# Substitutions in a minibinder against a SocA-like Panacea domain

## The target surface and the starting design

The binder covered a broad stretch of its target, an antitoxin SocA-like Panacea domain-containing protein. This surface included an exposed strand edge, a largely nonpolar helical patch and a loop rich in aromatic side chains, with charged residues scattered between them. All structures and binding effects described here were predicted by computation, and none was measured in an experiment.

Target sequence: MVTALNVANNVLERGFSEDIDITPMKLQKLVYLIYKKYYQDTDKILFQDRFEVWKYGPVVRSIYDEFKEFGGNAIKRYSKEKNGSVLIVNEKKAADFRECINAIWDKYKLYDGIPLSAMTHKKGTAWYKAAKRQEPYLSIADIKEEEVFVSA

Starting binder sequence: QFIVRNGNRDLSRALEYENMSKKERKRRKRRERRKFRKEYRRLRKEQKRLYFLFVDTVEELAGQEFAGGGPEGKWEKEVRALKRFVRRERRR

Here is the predicted structure of the unmutated complex.
Amino acid sequence: MVTALNVANNVLERGFSEDIDITPMKLQKLVYLIYKKYYQDTDKILFQDRFEVWKYGPVVRSIYDEFKEFGGNAIKRYSKEKNGSVLIVNEKKAADFRECINAIWDKYKLYDGIPLSAMTHKKGTAWYKAAKRQEPYLSIADIKEEEVFVSA
Amino acid sequence: QFIVRNGNRDLSRALEYENMSKKERKRRKRRERRKFRKEYRRLRKEQKRLYFLFVDTVEELAGQEFAGGGPEGKWEKEVRALKRFVRRERRR
């Protein structure tokens, strides 16, 4: 069972490997874009965690709680399990996930978190619709129908 | 369907990053900026446009309550600084 924190670790590994800073806000938005693309590409949800409607865009609570200590600064570690293990999605075995995260990372790795948040705020996004309805969570159906932001 | 794996190799890389000196981190950051210089230049106008859009959206939704408002304290400070910057740019 994949969690949002497992996916966050795959994103962080790319940032560490390429020396590209990832703030908590940037991580949240990249994870959202990966989740959306995966759902739109495969008709399957990537993880059970829900995206909450926060002022600055979609947020997974577990990712927020894990990395909030970094504030507006770059995250400097993975999330660890209680036993100290770093768990990640096995990209060699999960080709659909690998293609999805690569596409999102290649496109957006140099964007700051606030510009990425702005993209999730646009009219027609699942965040915008949920915010106008004053709902606490993004609708999974609305995420599937949201405009595709990915370019090759 | 998904297989989660132990990322021990990736953990080793993160430990290297955590133990890196401030000077070495700055050096790597300068190299990254040089490596992607054309891409950063290309993205500059688009990111500026998105910063402006962000401020406009937040102001349009002013007064609406959102979950998690309290934990966003650091982001609120950055947003206030951004609003000042946008105001100055628009006077030009």
């Amino acid at each position: 069972m994949v969690t949002a924190l497992n996916v966050a670790n795959n994103v962080l590994e790319r940032g560490f490997s390429e020396d590209i800073d990832i703030t908590p806000m940037k991580l949240q938005k990249l994870v959202y874009l990966i989740y959306k693309k995966y759902y739109q590409d495969t008709d399957k949800i990537l993880f059970q965690d829900r995206f909450e409607v926060w002022k600055y865009g979609p947020v997974v609570r577990s990712i927020y709680d894990e990395f909030k200590e970094f504030g507006g600064n770059a995250i400097k570690r993975y999330s660890k399990e209680k036993n100290g293990s770093v768990l990640i999605v096995n990209e060699k075995k999960a080709a659909d996930f690998r293609e999805c995260i690569n596409a999102i990372w290649d496109k957006y790795k140099l964007y700051d978190g606030i510009p990425l948040s702005a993209m999730t705020h646009k009219k027609g996004t699942a965040w915008y619709k949920a915010a106008k309805r004053q709902e606490p969570y993004l609708s999974i159906a609305d995420i599937k129908e949201e405009e595709v932001f990915v370019s090759a | 369907q998904f297989i989660v794996r132990n990322g021990n190799r990736d953990l080793s890389r993160a430990l290297e990053y955590e133990n890196m000196s401030k000077k070495e981190r700055k050096r790597r950051k300068r190299r990254e900026r040089r490596k992607f210089r054309k891409e950063y230049r290309r993205l500059r106008k688009e990111q500026k446009r998105l910063y402006f859009l962000f401020v406009d959206t937040v102001e349009e939704l002013a007064g609406q309550e959102f979950a998690g408002g309290g934990p966003e304290g650091k982001w609120e400070k950055e947003v206030r600084a951004l609003k000042r910057f946008v105001r100055r740019e628009r006077r030009r």

The 92-residue minibinder began with a short strand that paired with the backbone of target Ile88 and Asn90. Its first helix lay against target Phe16 and Tyr78, and its long second helix crossed the patch from target Leu110 to Lys122. A loop and a third helix covered the region around target Trp54, Tyr56 and Tyr64.

Each candidate was made from, and compared with, the best design so far, called the reference.

## p.Ala14Leu and p.Glu78His

The candidate combining p.Ala14Leu and p.Glu78His ranked about level with the starting design, which remained the reference. In the binder's first helix, Ala14 had touched target Phe16 and Tyr78, whereas leucine met only Tyr78. Nearby, binder Leu11 lost target Val86. In the third helix, binder Glu78 had grazed target Gly72, and histidine found no consistent partner. The extra bulk of leucine apparently bought no extra packing, although neither substitution was assessed alone.

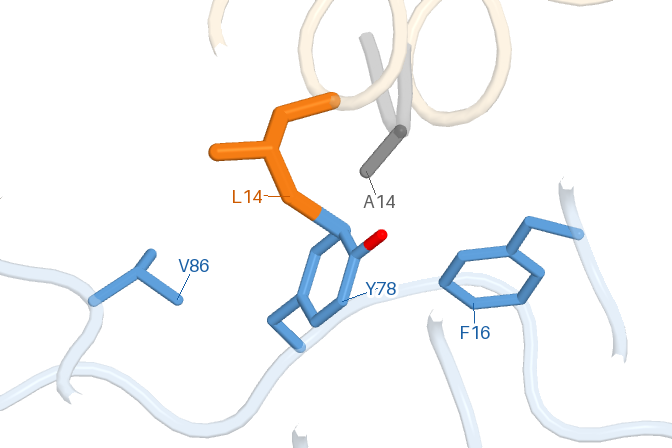
The p.Ala14Leu site, with the old side chain in gray, the new one in orange, and target Phe16, Tyr78 and Val86 in blue. Here and below, any dashes link polar atoms that lie close in one sampled model; the text follows the consensus of the predictions, so the two can differ.

## p.Glu72Asp

With p.Glu72Asp, the design ranked higher and became the reference. The glutamate in this binder loop had rested against target Trp54 and Tyr56 and hydrogen-bonded to the backbone of target Lys55. Aspartate, which has the same charge but one less methylene, instead touched and hydrogen-bonded to target Tyr64. Binder Trp75 also gained target Trp54 and Tyr64, while binder Phe66 lost target Val53. The shorter acid may have let the binder's tryptophan settle more fully among the target's aromatic rings.

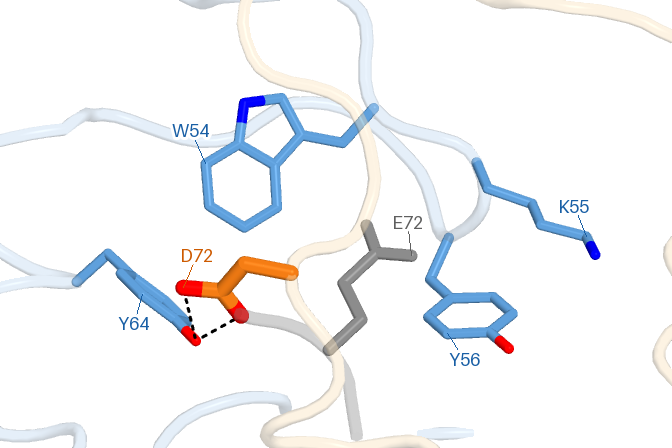
The p.Glu72Asp site with target Trp54, Lys55, Tyr56 and Tyr64.

## p.Phe2Tyr

Adding a hydroxyl through p.Phe2Tyr was computed to be neutral, and the change was not kept. Near the binder's amino terminus, Phe2 had lain among target Val2, Tyr38, Leu46, Ala94 and Phe97. Tyrosine retained Val2, Tyr38 and Leu46 but lost the others. A more polar ring may sit differently in such a nonpolar cluster, yet the ranking showed no clear cost.

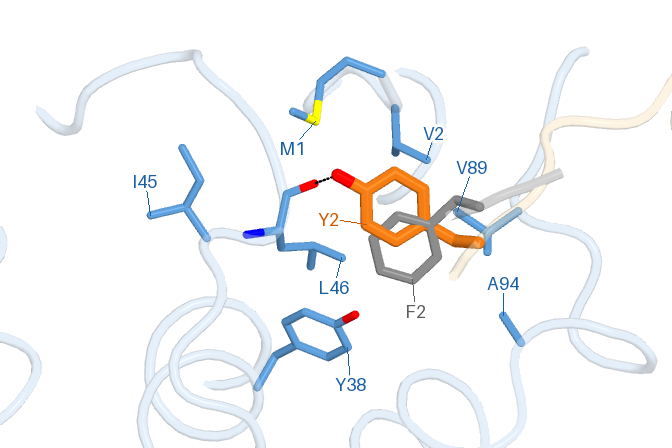
The p.Phe2Tyr site with target residues including Val2, Tyr38, Leu46 and Ala94.

## p.Glu46Asp and p.Glu78Met

Together, p.Glu46Asp and p.Glu78Met scored far below the reference and were discarded. Glu46, in the binder's second helix, had touched and hydrogen-bonded to target Tyr111, whereas the shorter aspartate met target Ala152. At binder position 78, methionine exchanged target Ile114 for Met25 and Gly72. Farther away, binder Arg13 and Tyr17 both lost their packing against target Phe16. The missing hydrogen bond, the removal of a charge or these distant losses could have contributed, and the paired change could not separate them.

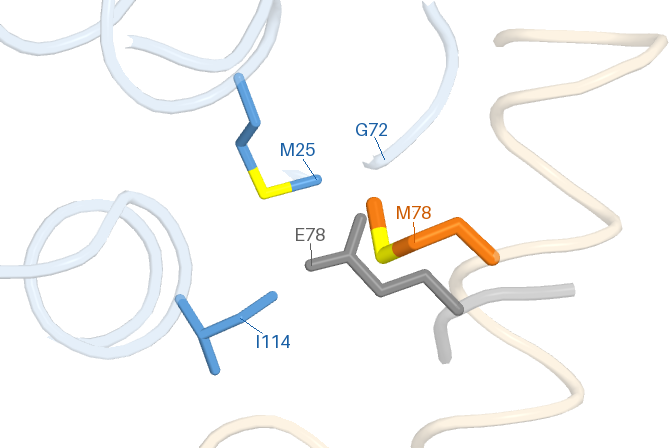
The p.Glu78Met site with target Met25, Gly72 and Ile114.

## p.Leu43Gly

The p.Leu43Gly candidate ranked far lower, so leucine stayed. Binder Leu43 had extended from the second helix onto target Leu110 and Tyr111. The glycine variant could not be placed reliably on the target, leaving its contacts unknown. Glycine both removes a nonpolar side chain and makes a helix more flexible, and either effect could have accounted for the large drop.

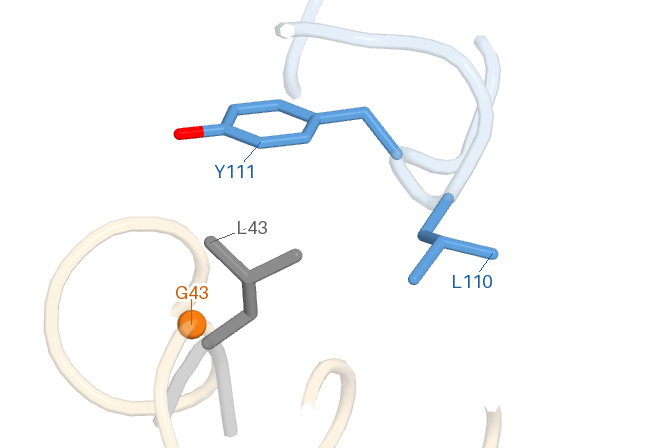
The p.Leu43Gly site with target Leu110 and Tyr111.

## p.Leu82Ala

In the third helix, p.Leu82Ala was computed to be favorable and joined p.Glu72Asp in the reference. Both leucine and alanine touched target Ile114, so the contact changes lay elsewhere. Binder Leu53 gained target Ala118 and Lys122, binder Phe66 recovered target Val53, and binder Trp75 lost target Trp54. Alanine is small and well suited to helices, and it may have allowed the neighboring second helix to sit closer to the target.

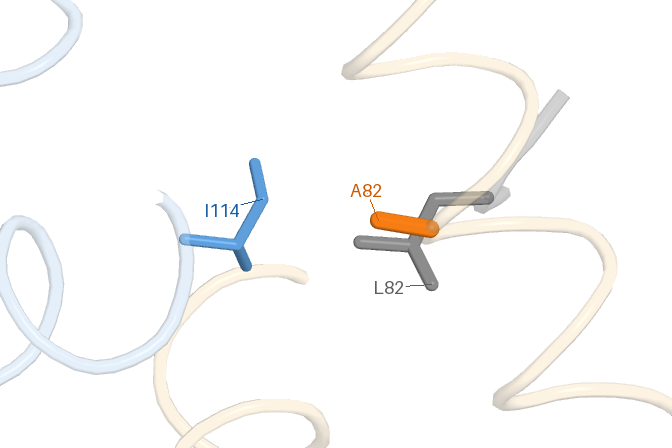
The p.Leu82Ala site with target Ile114.

## p.Val4Leu

The ranking hardly moved with p.Val4Leu, and the reference was retained. In the binder's strand, Val4 had contacted target Val2, Asn6 and Leu87. The longer leucine also reached target Val89, but binder Asn6 lost a hydrogen bond to target Ser85, and binder Phe66 left target Val53. The gain and the losses may have offset each other.

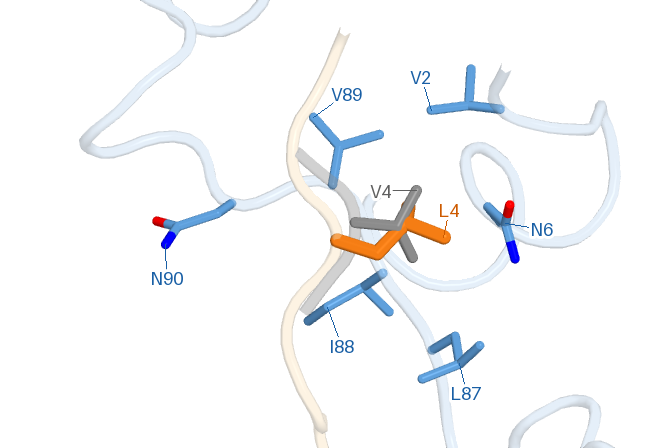
The p.Val4Leu site with target Val2, Asn6 and Leu87 through Asn90.

## p.Glu76Met

The substitution p.Glu76Met was expected neither to help nor to hurt, and was set aside. From the third helix, binder Glu76 had lain against target Tyr56 and formed a hydrogen bond with it. Methionine preserved the contact without the bond, suggesting that a flexible nonpolar chain served about as well beside this ring.

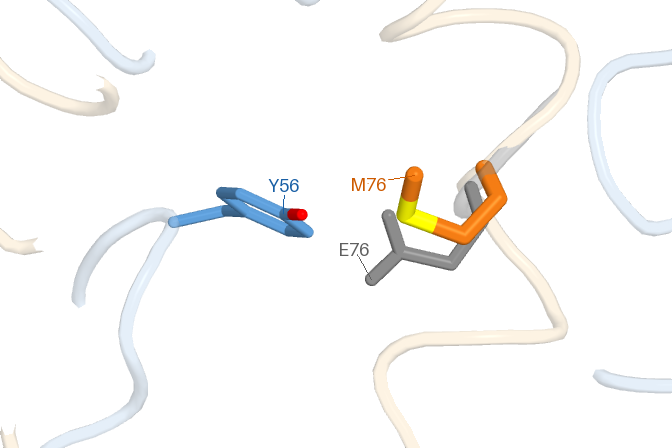
The p.Glu76Met site with target Tyr56.

## p.Glu39Phe

A candidate carrying p.Glu39Phe scored on a par with the reference and did not replace it. Glu39, on the binder's second helix, had leaned on target Leu110, which phenylalanine only brushed. Binder Glu46 gained a hydrogen bond to target Tyr111, while binder Arg13 lost a salt bridge to target Asp19. An aromatic ring suits a leucine chemically, but this one appeared poorly placed to cover it.

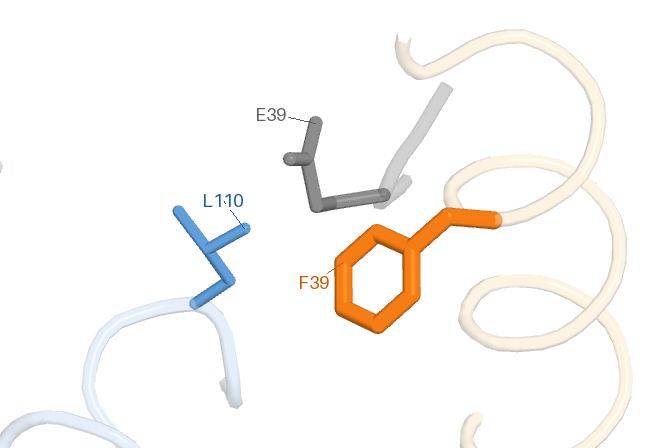
The p.Glu39Phe site with target Leu110.

## p.Pro71Lys

The loop substitution p.Pro71Lys left the rank essentially unchanged and was not carried forward. Binder Pro71 had sat against target Trp54 and Tyr64, whereas lysine made no lasting contact. Binder Gly68 also lost its backbone hydrogen bond to target Arg61. Binder Trp75 regained target Trp54, which may have compensated, though the contacts did not fully explain this tolerance.

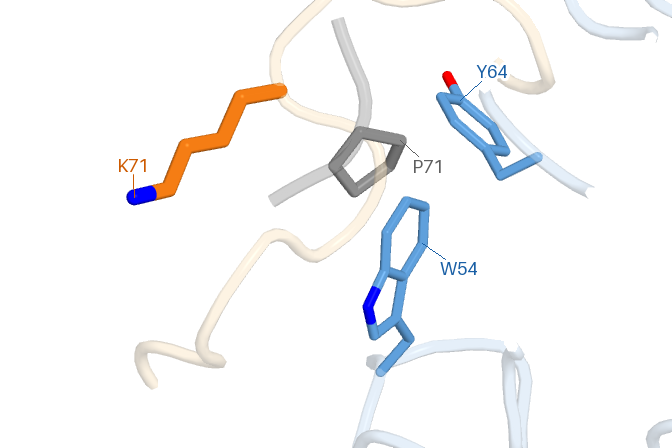
The p.Pro71Lys site with target Trp54 and Tyr64.

## p.Asn6Leu and p.Glu32Gln

The pair p.Asn6Leu and p.Glu32Gln scored above the reference, and both substitutions were carried forward. Just after the binder's strand, Asn6 had hydrogen-bonded to target Ser85. Leucine instead nestled against target Tyr78 and Val86, and its backbone paired with that of Val86. In the second helix, binder residue 32 touched target Ile20 as either glutamate or glutamine.

The binder's amino terminus also rearranged. Its Phe2 left target Val2, Tyr38 and Leu46, met target Lys93 and formed a backbone hydrogen bond with target Asn90, consistent with the strand slipping by one residue. New nonpolar packing by leucine was a plausible source of the gain, but removing a negative charge near target Asp19 and Asp21 might also have mattered. Neither substitution was tested alone.

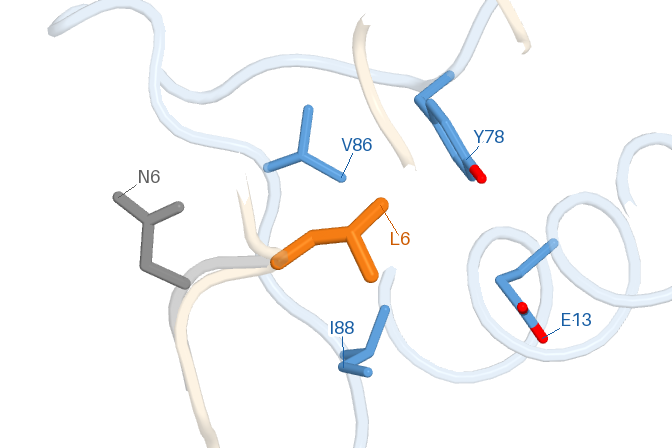
The p.Asn6Leu site with target Glu13, Tyr78, Val86 and Ile88, with the old binder superimposed on the new pose.

## p.Gln1Trp

At the amino terminus, p.Gln1Trp was computed to make little difference and was not adopted. Binder Gln1 had lacked a stable partner, while tryptophan reached target Val2, Tyr38, Leu46, Val89 and Ala94, much of the cluster once occupied by binder Phe2. These added contacts did not explain the level result, a reminder that covering more surface need not improve predicted binding.

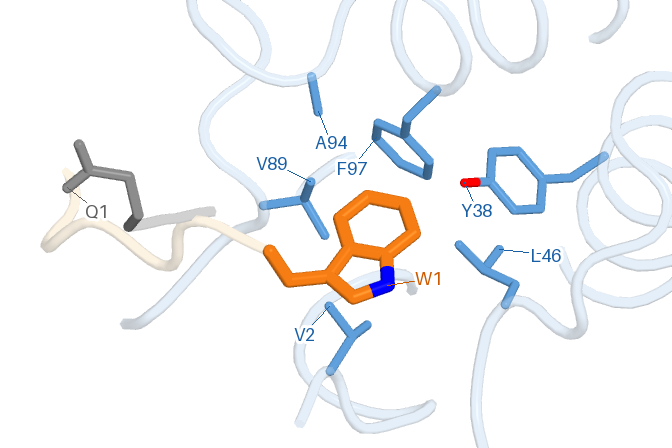
The p.Gln1Trp site with target Val2, Tyr38, Leu46, Val89, Ala94 and Phe97, with the old binder overlaid on the new pose.

## p.Tyr40Arg

With p.Tyr40Arg, the candidate ranked alongside the reference, which stayed in place. Both side chains reached from the binder's second helix to target Leu110, and binder Phe36 gained target Ile20. The methylene groups of arginine probably supplied enough nonpolar surface to stand in for the ring.

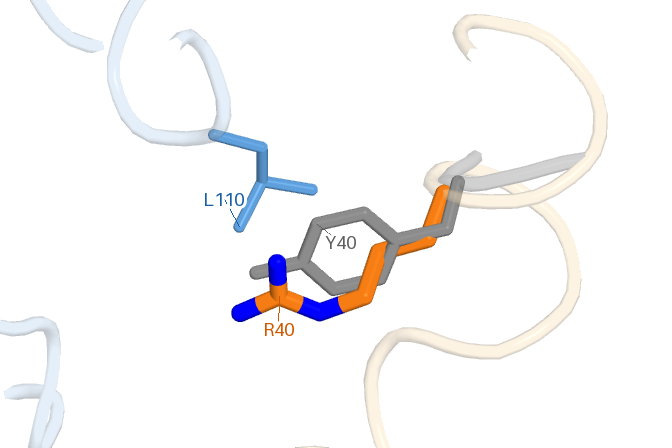
The p.Tyr40Arg site with target Leu110.

## p.Val4Met

No clear change in rank followed p.Val4Met, so valine was kept. In the shifted strand, binder Val4 touched target Ile88 and Asn90 and paired with the backbone of Ile88. Methionine did the same. Because this pairing used main-chain atoms, it likely depended little on which nonpolar side chain was attached.

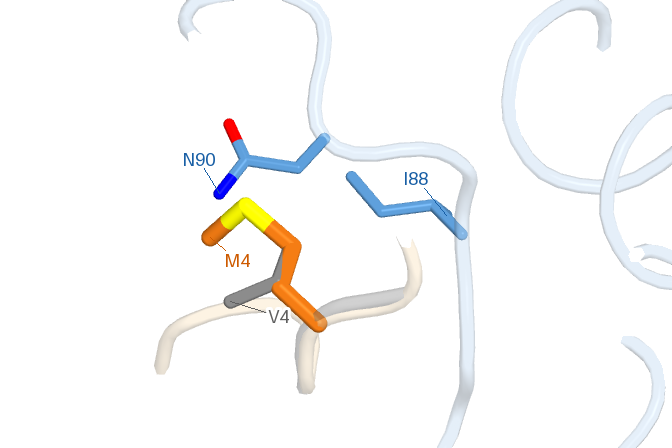
The p.Val4Met site with target Ile88 and Asn90.

## p.Glu18Lys

The charge reversal p.Glu18Lys scored about the same as the reference and was left out. This residue in the binder's first helix contacted target Lys76 in both forms. Two neighboring lysines might repel, but the glutamate had formed no salt bridge, and flexible side chains may have kept their charges apart.

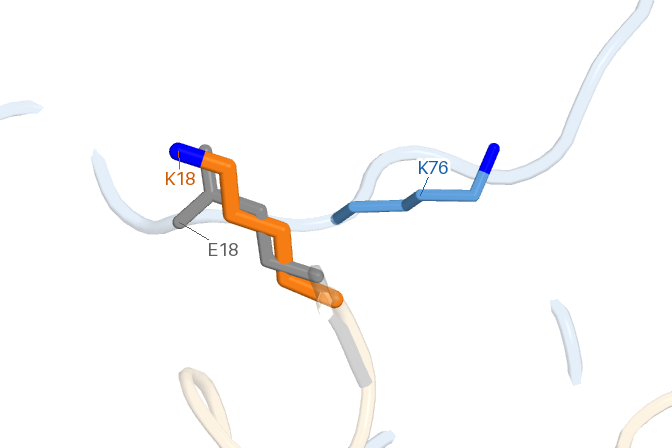
The p.Glu18Lys site with target Lys76.

## p.Glu46Thr

The computed effect of p.Glu46Thr was neutral, and the reference stood. Binder Glu46 had touched target Tyr111, and threonine maintained that contact while adding target Ala152. In this background, the position apparently needed neither a long side chain nor a negative charge. The earlier aspartate had lost Tyr111, but its accompanying substitution prevented a direct comparison.

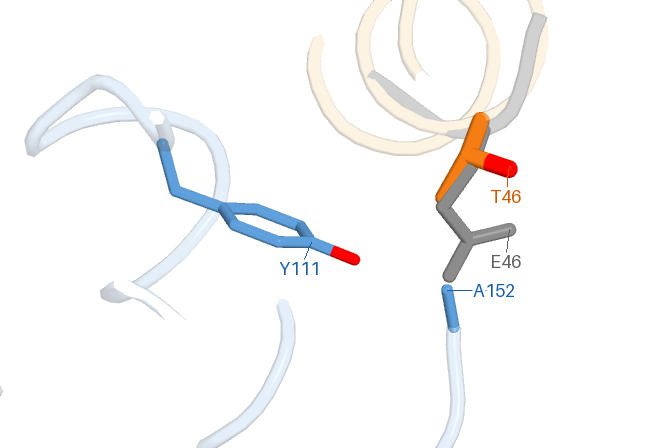
The p.Glu46Thr site with target Tyr111 and Ala152.

## The highest-ranked design

The best design carried p.Asn6Leu, p.Glu32Gln, p.Glu72Asp and p.Leu82Ala. It ranked far higher than the start, and its interface was predicted with confidence.

Final binder sequence: QFIVRLGNRDLSRALEYENMSKKERKRRKRRQRRKFRKEYRRLRKEQKRLYFLFVDTVEELAGQEFAGGGPDGKWEKEVRAAKRFVRRERRR

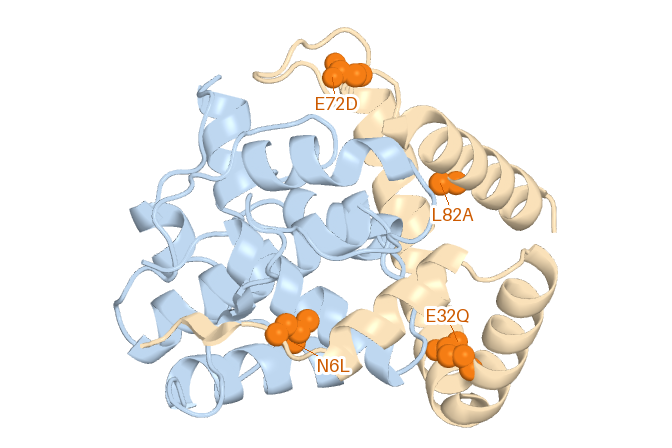
The whole final complex, with the target in pale blue, the binder in pale orange and the side chains that differ from the start as orange spheres.

## What the predictions favored

The predictions favored a nonpolar face on the binder's second helix, where Leu43, Leu50, Leu53 and Phe54 covered the target from Tyr111 to Lys122, flanked by hydrogen bonds from binder Gln47 and Tyr51. Binder Phe66 and Trp75 supplied large rings for the region around target Trp54 and Tyr56. Of these binder positions only 43 was varied, so the roles of the others rested on modelled contacts.

Smaller side chains were preferred at two binder sites: alanine at 82, beside target Ile114, and aspartate at 72. The aspartate's hydrogen bond to target Tyr64 was absent from the final model, so its shortness may have mattered more than that bond. At the target's strand edge, the favored design combined backbone pairing with a nonpolar binder Leu6 against target Tyr78 and Val86, a residue assessed only together with neutral Gln32 in the second helix.

The changes to avoid were glycine at binder position 43 and the combination of aspartate at 46 with methionine at 78. Extra bulk at binder positions 1, 2, 4 and 39 brought no clear predicted benefit. Overall, the predictions favored preserving the nonpolar helical face and matching side-chain size to the space around it.